Editing a minibinder against a bacterial transferase

The surface this binder covers is a long strip of helices, mostly hydrophobic down the middle, with charged side chains along its edges and at one end. It belongs to a 4'-phosphopantetheinyl transferase superfamily protein from the Rhizobium/Agrobacterium group.

Target sequence, possibly a single domain: MLVNRAIGWGHKVSFVLEKHWERLLEEIAACEMAVREIEVDLRLRAMANNVNERELILLRRLKDEKADLLYRCLNLKEAFIALMRKNDLAAG

The binder has 85 residues and lays two helices along this strip.

Starting design: MSPEELLEQLRKLKGLADELAKDTGKLLAERILERRREDNPDDYSEEGEEVAEEFYERHIRYQKEFAKHLIREMVREIFGEDDEE

Co-folded model of the target and the binder:
């Protein structure tokens, strides 16, 4: 006879992961905001004068590096969500 | 999921967070150097590079410590011992 009276391992894991998900999101958001401040500053400088070829190259490079960083932020969020989803399926 | 599988996934998360910290620090250091050169086009001083390096290293350290503590807390809460009776 199976007795199903206690919160299982999967539910405990799910509770802990959800608790820390918001903390992780806050730290990722801080990284995203720091990057966006840099982009805004560079765009304002480029708009303040006639944009020469060198300034366009620097702005394009920064945009690429920002995109890569934001993609890493997305990958980290997706990895955490995948872990929560995988755990929920095992608990079901 | 098994405890071993969960620990592997948590290691992966820590690794991704460490990579994010490194790339964020690199971007910020490059920004500091670019701004310095824009203000002083011929300035390649060691002081400016040391400031950018120090900011870079501090930012990376902060983010890695956050990731370390976050993972340690999750492991403790999930696998922690019942010290109270």
């Amino acid at each position: 006879m199976l007795v199903n009276r206690a919160i299982g391992w999967g539910h405990k894991v799910s509770f802990v992961l959800e608790k820390h998900w918001e903390r992780l999101l806050e730290e990722i958001a801080a990284c995203e905001m720091a990057v966006r401040e840099i982009e805004v500053d560079l765009r304002l400088r480029a708009m303040a004068n006639n944009v020469n070829e060198r300034e366009l190259i620097l702005l394009r490079r920064l945009k690429d590096e920002k995109a890569d960083l934001l993609y890493r932020c997305l990958n980290l969020k997706e990895a955490f969500i995948a872990l929560m989803r995988k755990n929920d399926l095992a608990a079901g | 999921m098994s405890p071993e599988e969960l620990l592997e996934q948590l290691r992966k998360l820590k690794g991704l967070a460490d990579e994010l910290a490194k790339d964020t620090g690199k971007l910020l250091a490059e920004r500091i150097l670019e701004r310095r050169r824009e203000d002083n086009p011929d300035d390649y001083s060691e002081e400016g590079e040391e400031v950018a390096e120090e900011f870079y290293e501090r930012h990376i350290r902060y983010q890695k410590e956050f990731a370390k503590h976050l993972i340690r807390e999750m492991v403790r809460e999930i696998f922690g011992e019942d010290d109270e009776e």

All structures and binding outcomes here are computational predictions, and none has been measured. Each candidate is made from and compared with the working design, the best so far, which at first is the starting design. Edits always refer to binder residues.

Q: What does M1Q+R31I+E34K do? M1 touches target W9, L83, K86 and N87, R31 grazes target I38 and D41, and E34 forms a salt bridge with target R61.

A: Predicted affinity falls, and the binder cannot be placed reliably. Lysine at 34 may repel the arginine that glutamate attracts, though the other edits could contribute.

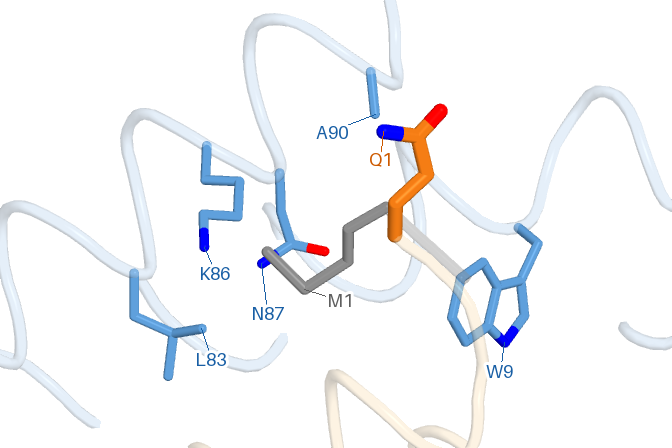
M1Q near target W9, L83, K86 and N87, with the old side chain gray, the new one orange and target residues blue. The close-ups each come from a single predicted structure, whose polar contacts are dashed; a bond that most other predictions lack is treated as absent in the text.

Q: How does L20I+L27W+E77Y fare? L20 rests on target C31, L69, R72 and C73, and L27 on target E65 and L69. E77 touches target V16, pairs with K19 and hydrogen-bonds to H20.

A: It ranks far worse, with no dependable pose. Tyrosine cannot keep the salt bridge, and the reshaped side chains at 20 and 27 may fit poorly.

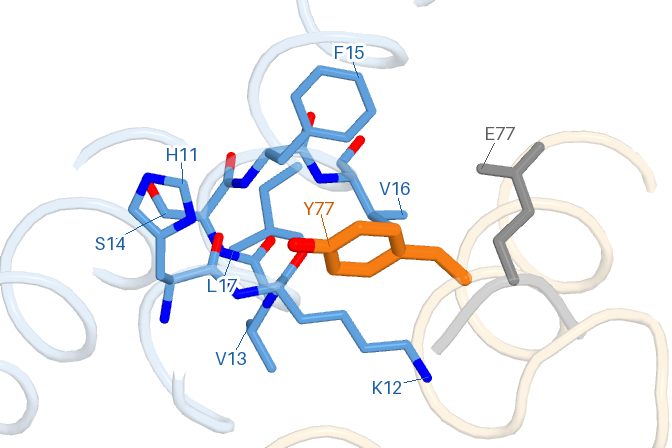
E77Y laid onto the earlier design's pose, near target K12, V13 and V16.

Q: What about L16I+R31I+E77R? L16 lies against target L76, R31 skims target I38 and D41, and E77 engages target V16, K19 and H20.

A: The modelled interface deteriorates sharply, and its geometry is uncertain. One plausible cause is that arginine at 77 brings positive charge toward target K19.

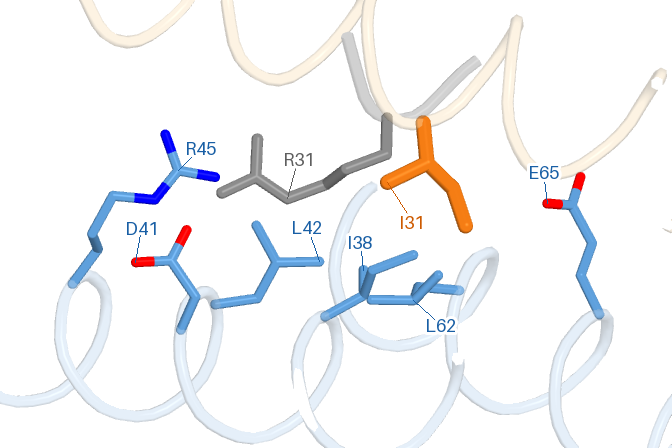
R31I laid onto the earlier design's pose, near target I38, D41 and L42.

Q: What happens with D23W+E30Y? The two acids form salt bridges with target R72 and R61 respectively, and E30 also sits near target E65.

A: The ranking holds about level, and the edits are not kept. W23 lies against target E65, D68 and R72, and Y30 against target R61. Aromatic packing may offset the lost salt bridges.

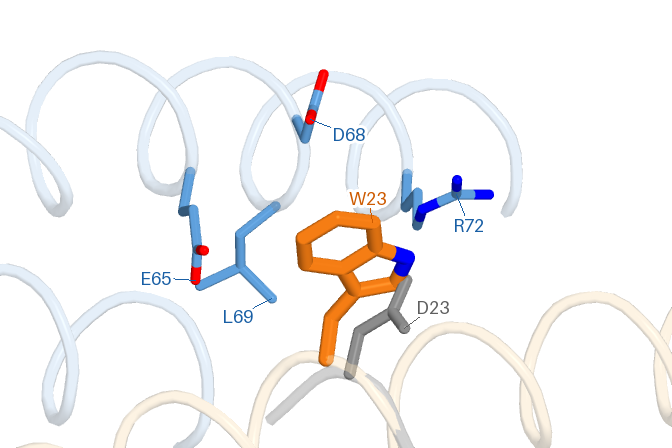
D23W beside target E65, D68, L69 and R72.

Q: Where does L20Y+E77A+F79L rank? L20 sits among target C31, L69, R72 and C73, E77 bonds to target K19 and H20, and F79 leans on target W9.

A: Far worse, and no convincing complex emerges. Tyrosine may be too large for the space between target helices, while alanine gives up the polar bonds at 77.

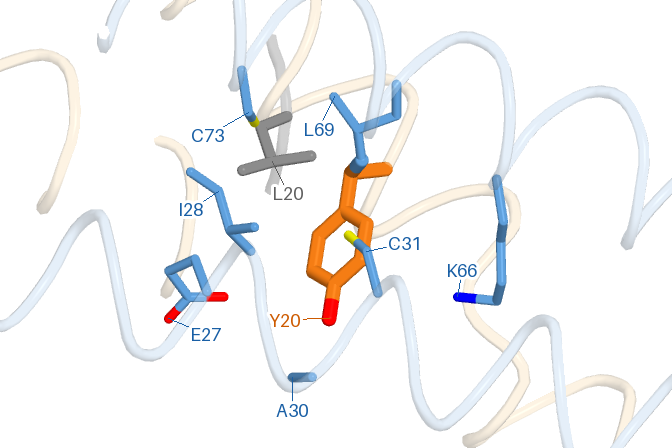
L20Y among target I28, C31, L69 and C73.

Q: What comes of L13I+E34D? L13 contacts target L76, A79 and F80, and E34 pairs with target R61.

A: Predicted affinity rises greatly, and this becomes the working design. I13 contacts target A79, F80 and L83. D34 pairs with target R45, makes a backbone hydrogen bond with R54 and touches L58, while binder Q63 gains a hydrogen bond to target E27. Together, these conservative edits may let the helices seat better.

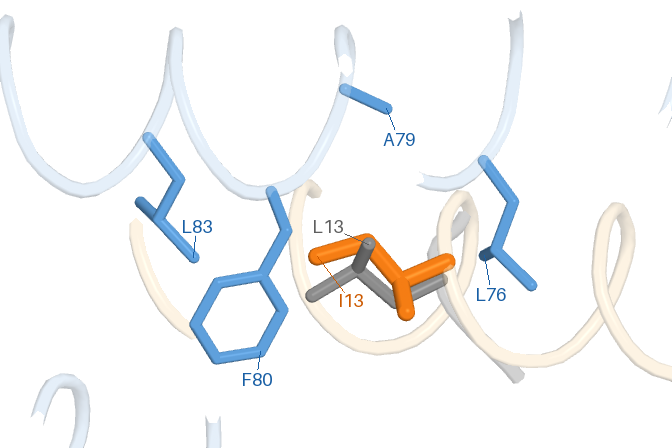
L13I beside target L76, A79, F80 and L83.

Q: How does E5K+R37Y+L70Y compare? E5 pairs with target K86, R37 just reaches target R54, and L70 nestles against target H20, R23 and L24.

A: It is predicted to diminish binding severely, leaving no reliable pose. Lysine at 5 may repel target K86, and the site around 70 may not accommodate a tyrosine hydroxyl.

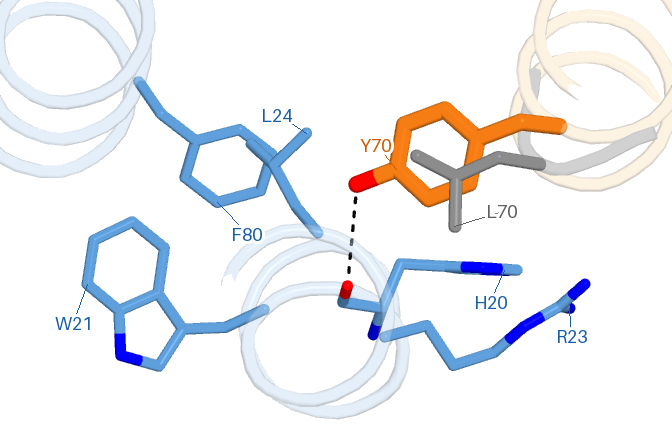
L70Y near target H20, R23, L24 and F80.

Q: What is the effect of L70R+F79M? L70 covers target H20, R23 and L24, and F79 meets target W9.

A: Predicted affinity falls steeply, and the binder's placement is unresolved. Arginine probably suits neither hydrophobic L24 nor positive R23 on the target, although losing the ring at 79 could also matter.

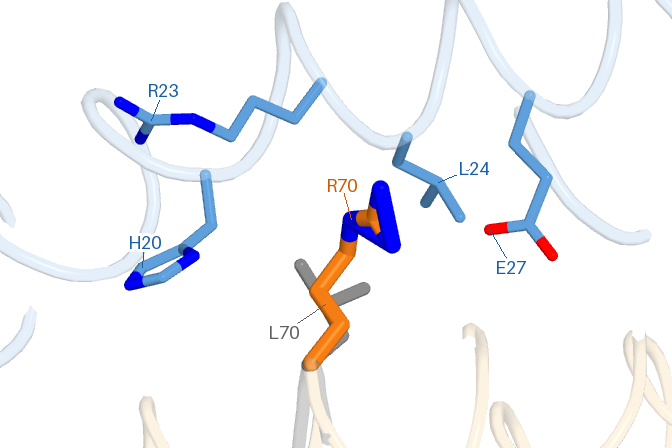
L70R near target H20, R23, L24 and E27.

Q: And L27F+E38L+Q63E? L27 touches target E65, E38 pairs with target R45 near E55, and Q63 hydrogen-bonds to target E27.

A: This candidate ranks far worse and yields no trustworthy structure. Crowding at 27, a lost salt bridge at 38 and a new acid facing target E27 are all possible causes.

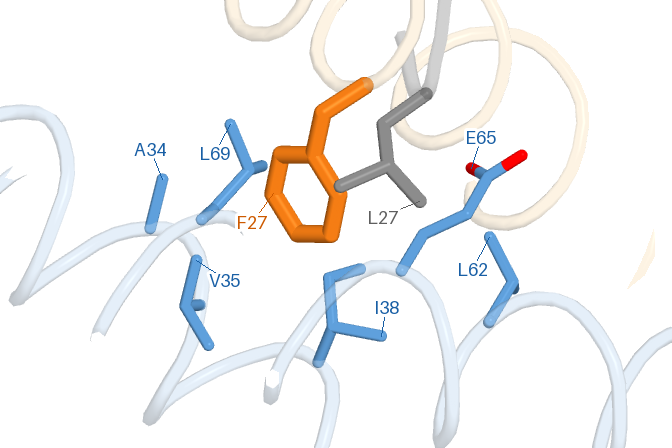
L27F among target V35, I38, L62 and E65.

Q: What does E5L+L27E+L70K change? E5 bridges to target K86, L27 lies along target E65, and L70 contacts target H20, R23 and L24.

A: The modelled interface deteriorates greatly, with no settled pose. Both leucines become charged near target residues of the same sign, which likely trades packing for repulsion.

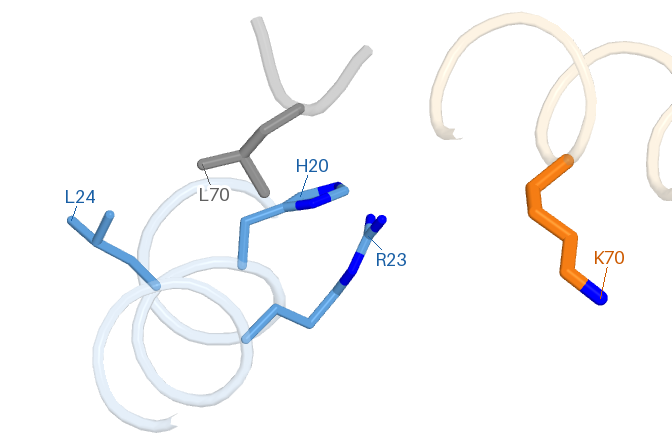
L70K laid onto the earlier design's pose, beside target H20, R23 and L24.

Q: How does D34Y+I78F turn out? D34 engages target R45, R54 and L58. I78 sits on target W9, V13 and V16, with a backbone hydrogen bond to K12.

A: Predicted affinity falls a long way. Y34 touches target L58, L59 and L62, and F78 adds target L17, but binder positions 34 and 38 both lose their salt bridges to target R45. The added bulk may not repay those losses.

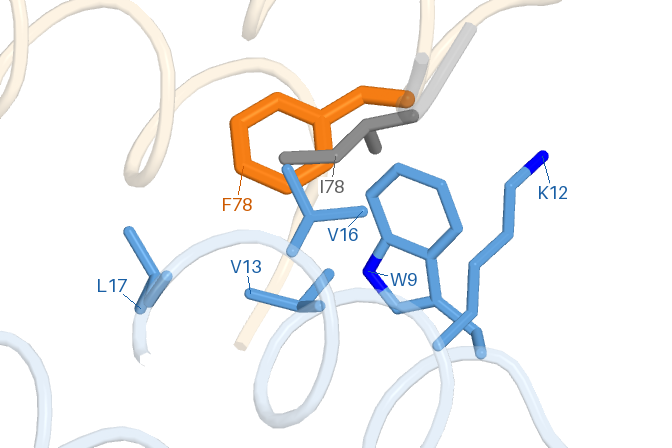
I78F against target W9, V13, V16 and L17.

Q: What follows from D23A+R31Y+M74I? D23 pairs with target R72. R31 touches target I38 and pairs with D41, close to positive R45. M74 contacts target V16, H20 and F80.

A: The modelled interface improves, and all three edits are carried forward. Y31 spreads over target I38, D41 and L42 and hydrogen-bonds to D41. I74 keeps methionine's partners, while A23 makes little contact. Tyrosine may help by adding packing and removing repulsion, though it is not tested alone.

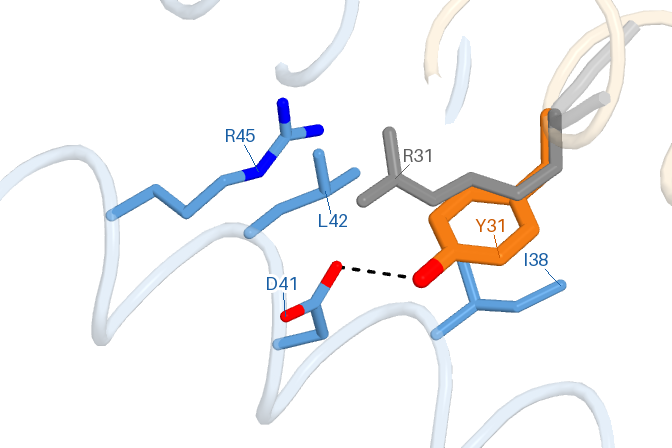
R31Y beside target I38, D41, L42 and R45.

Q: How does Q9A+F79V rank? Q9 touches target L83, and F79 touches target W9.

A: About the same, so the working design stays. Both smaller residues keep their partners, and binder L10 now reaches target L83, suggesting that neither position needs its full bulk.

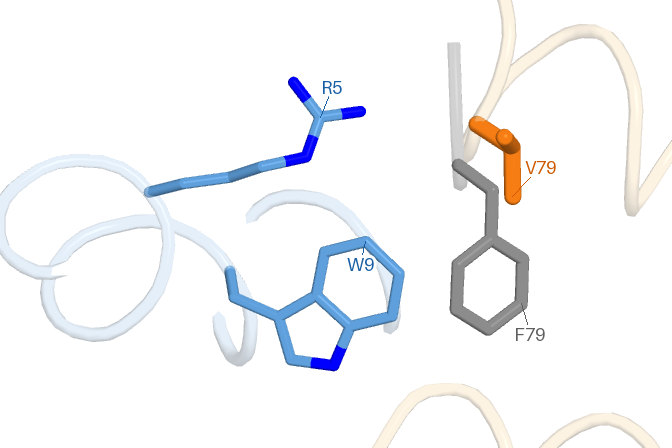
F79V near target R5 and W9.

Q: What about E38I+H69V+L70A? E38 lies against target R45 near E55, H69 brushes target R23, and L70 rests on target H20, R23 and L24.

A: These edits are predicted to diminish binding. Binder I38 touches target L58, V69 has no lasting contact, and A70 scarcely reaches target H20. Lost packing at 70 is a likely cost, as is the broken salt bridge between binder D34 and target R45.

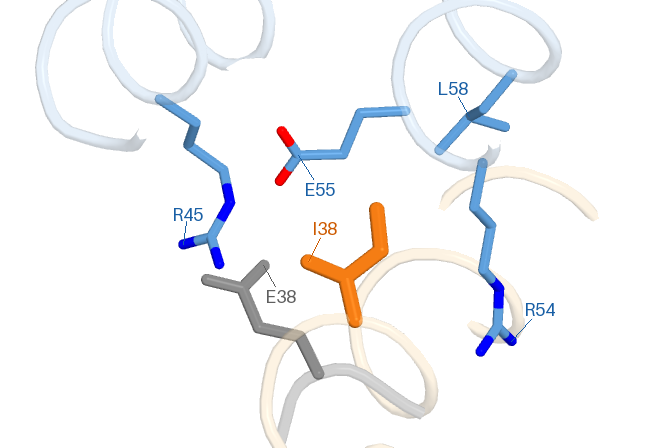
E38I near target R45, R54, E55 and L58.

Q: What does A17M+L27I+L70F do? A17 touches target L76, L27 now contacts target V35, L62 and E65, and L70 meets target H20, R23 and L24.

A: The combination is predicted to boost binding and becomes the working design. Those contacts all persist, while M17 adds target L24 and F70 adds target F80. Fuller packing of the hydrophobic middle may explain the gain, but no single edit can take the credit.

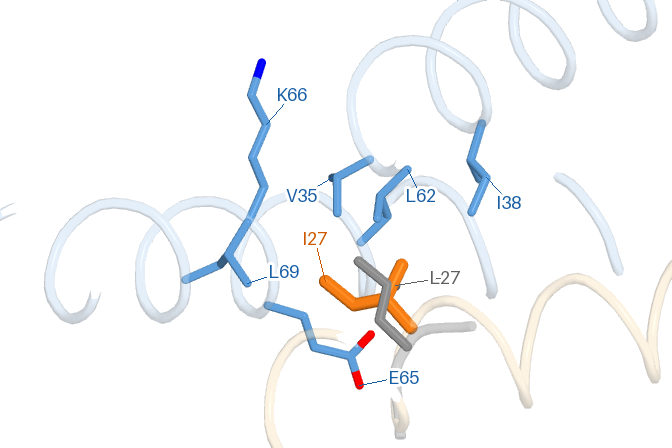
L27I among target V35, L62, E65 and L69.

Q: How does E47S+F70M fare? E47 makes no consistent target contact, while F70 lies against target H20, R23, L24 and F80.

A: Predicted affinity is essentially unchanged, and neither edit is kept. M70 retains target H20 and L24, and binder E38 gains a salt bridge to target R54. An aromatic ring therefore seems optional at 70.

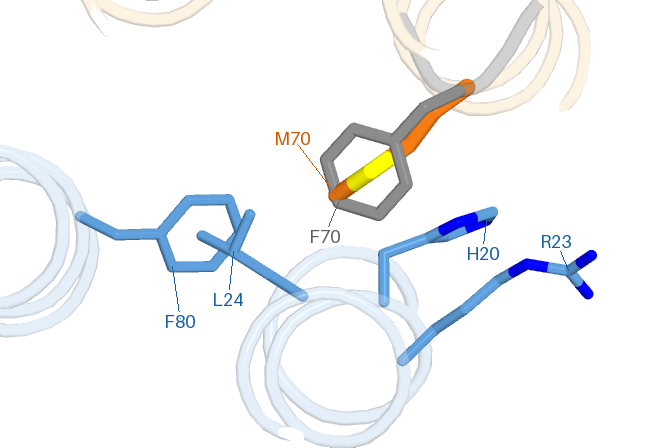
F70M beside target H20, R23, L24 and F80.

Q: What happens with L16W+F70N+G80D? L16 touches target L76, F70 covers target H20, R23, L24 and F80, and G80 sits in a loop without a steady partner.

A: It ranks far worse, and the pose is uncertain. Small, polar asparagine probably cannot replace phenylalanine's packing, and tryptophan may crowd the space around 16.

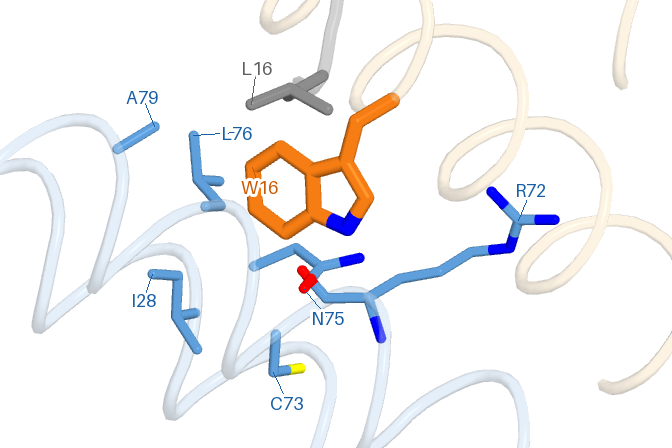
L16W laid onto the earlier design's pose, near target R72, N75, L76 and A79.

Q: What comes of E19K+D34N+E73K? E19 grazes target R72, D34 now touches target L58 near acidic E55, and E73 rests on target H20.

A: The ranking hardly moves, and the working design stands. N34 and K73 keep their packing partners, while binder K19 touches target R72 despite their matching charges. Relief of repulsion at 34 may balance new repulsion at 19.

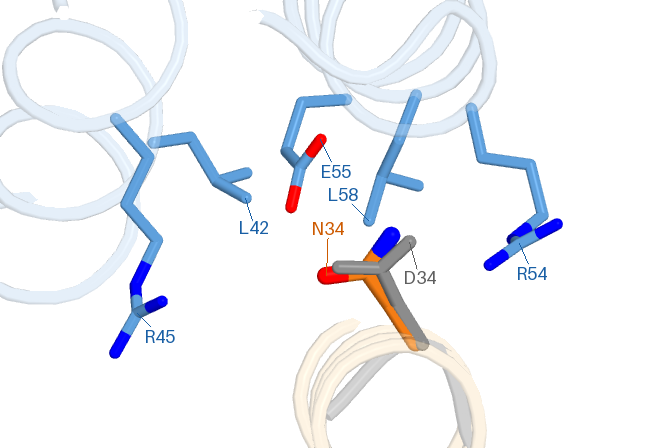
D34N near target R45, R54, E55 and L58.

The best design overall carries L13I+A17M+D23A+L27I+R31Y+E34D+L70F+M74I. It ranks far better than the start, and its interface is predicted with confidence.

Final design: MSPEELLEQLRKIKGLMDELAKATGKILAEYILDRRREDNPDDYSEEGEEVAEEFYERHIRYQKEFAKHFIREIVREIFGEDDEE

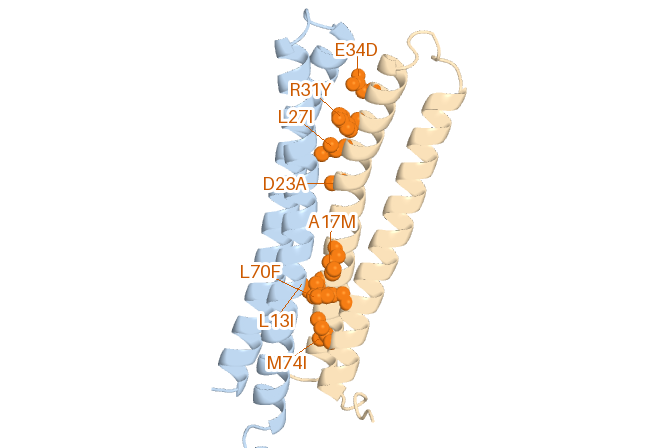
The whole final complex, with the target pale blue, the binder pale orange and side chains that differ from the start as orange spheres.

Because every candidate combines edits, preferences at single positions remain inferences. The predictions favor a continuous hydrophobic face: binder I13, L16, M17 and L20 over target L24, C31, L69, C73, L76, A79 and F80, with I27 against target V35 and L62. On the binder's second helix they favor a sizeable nonpolar residue at 70, either phenylalanine or methionine, alongside I74. Binder L6 and I78 cover target W9 and V13, while positions 9 and 79 tolerate smaller side chains.

Around this face, the predictions favor binder E77 bonding to target K19 and H20, Y31 meeting target I38, D41 and L42, and an acid within reach of target R45. The salt bridge from binder position 23 appears dispensable. What they disfavor are designs with small, polar or charged residues at 70, aromatic or acidic residues at 27, aromatic bulk at 16 or 20 or at 34 and 78 together, and replacement of the glutamate at 77.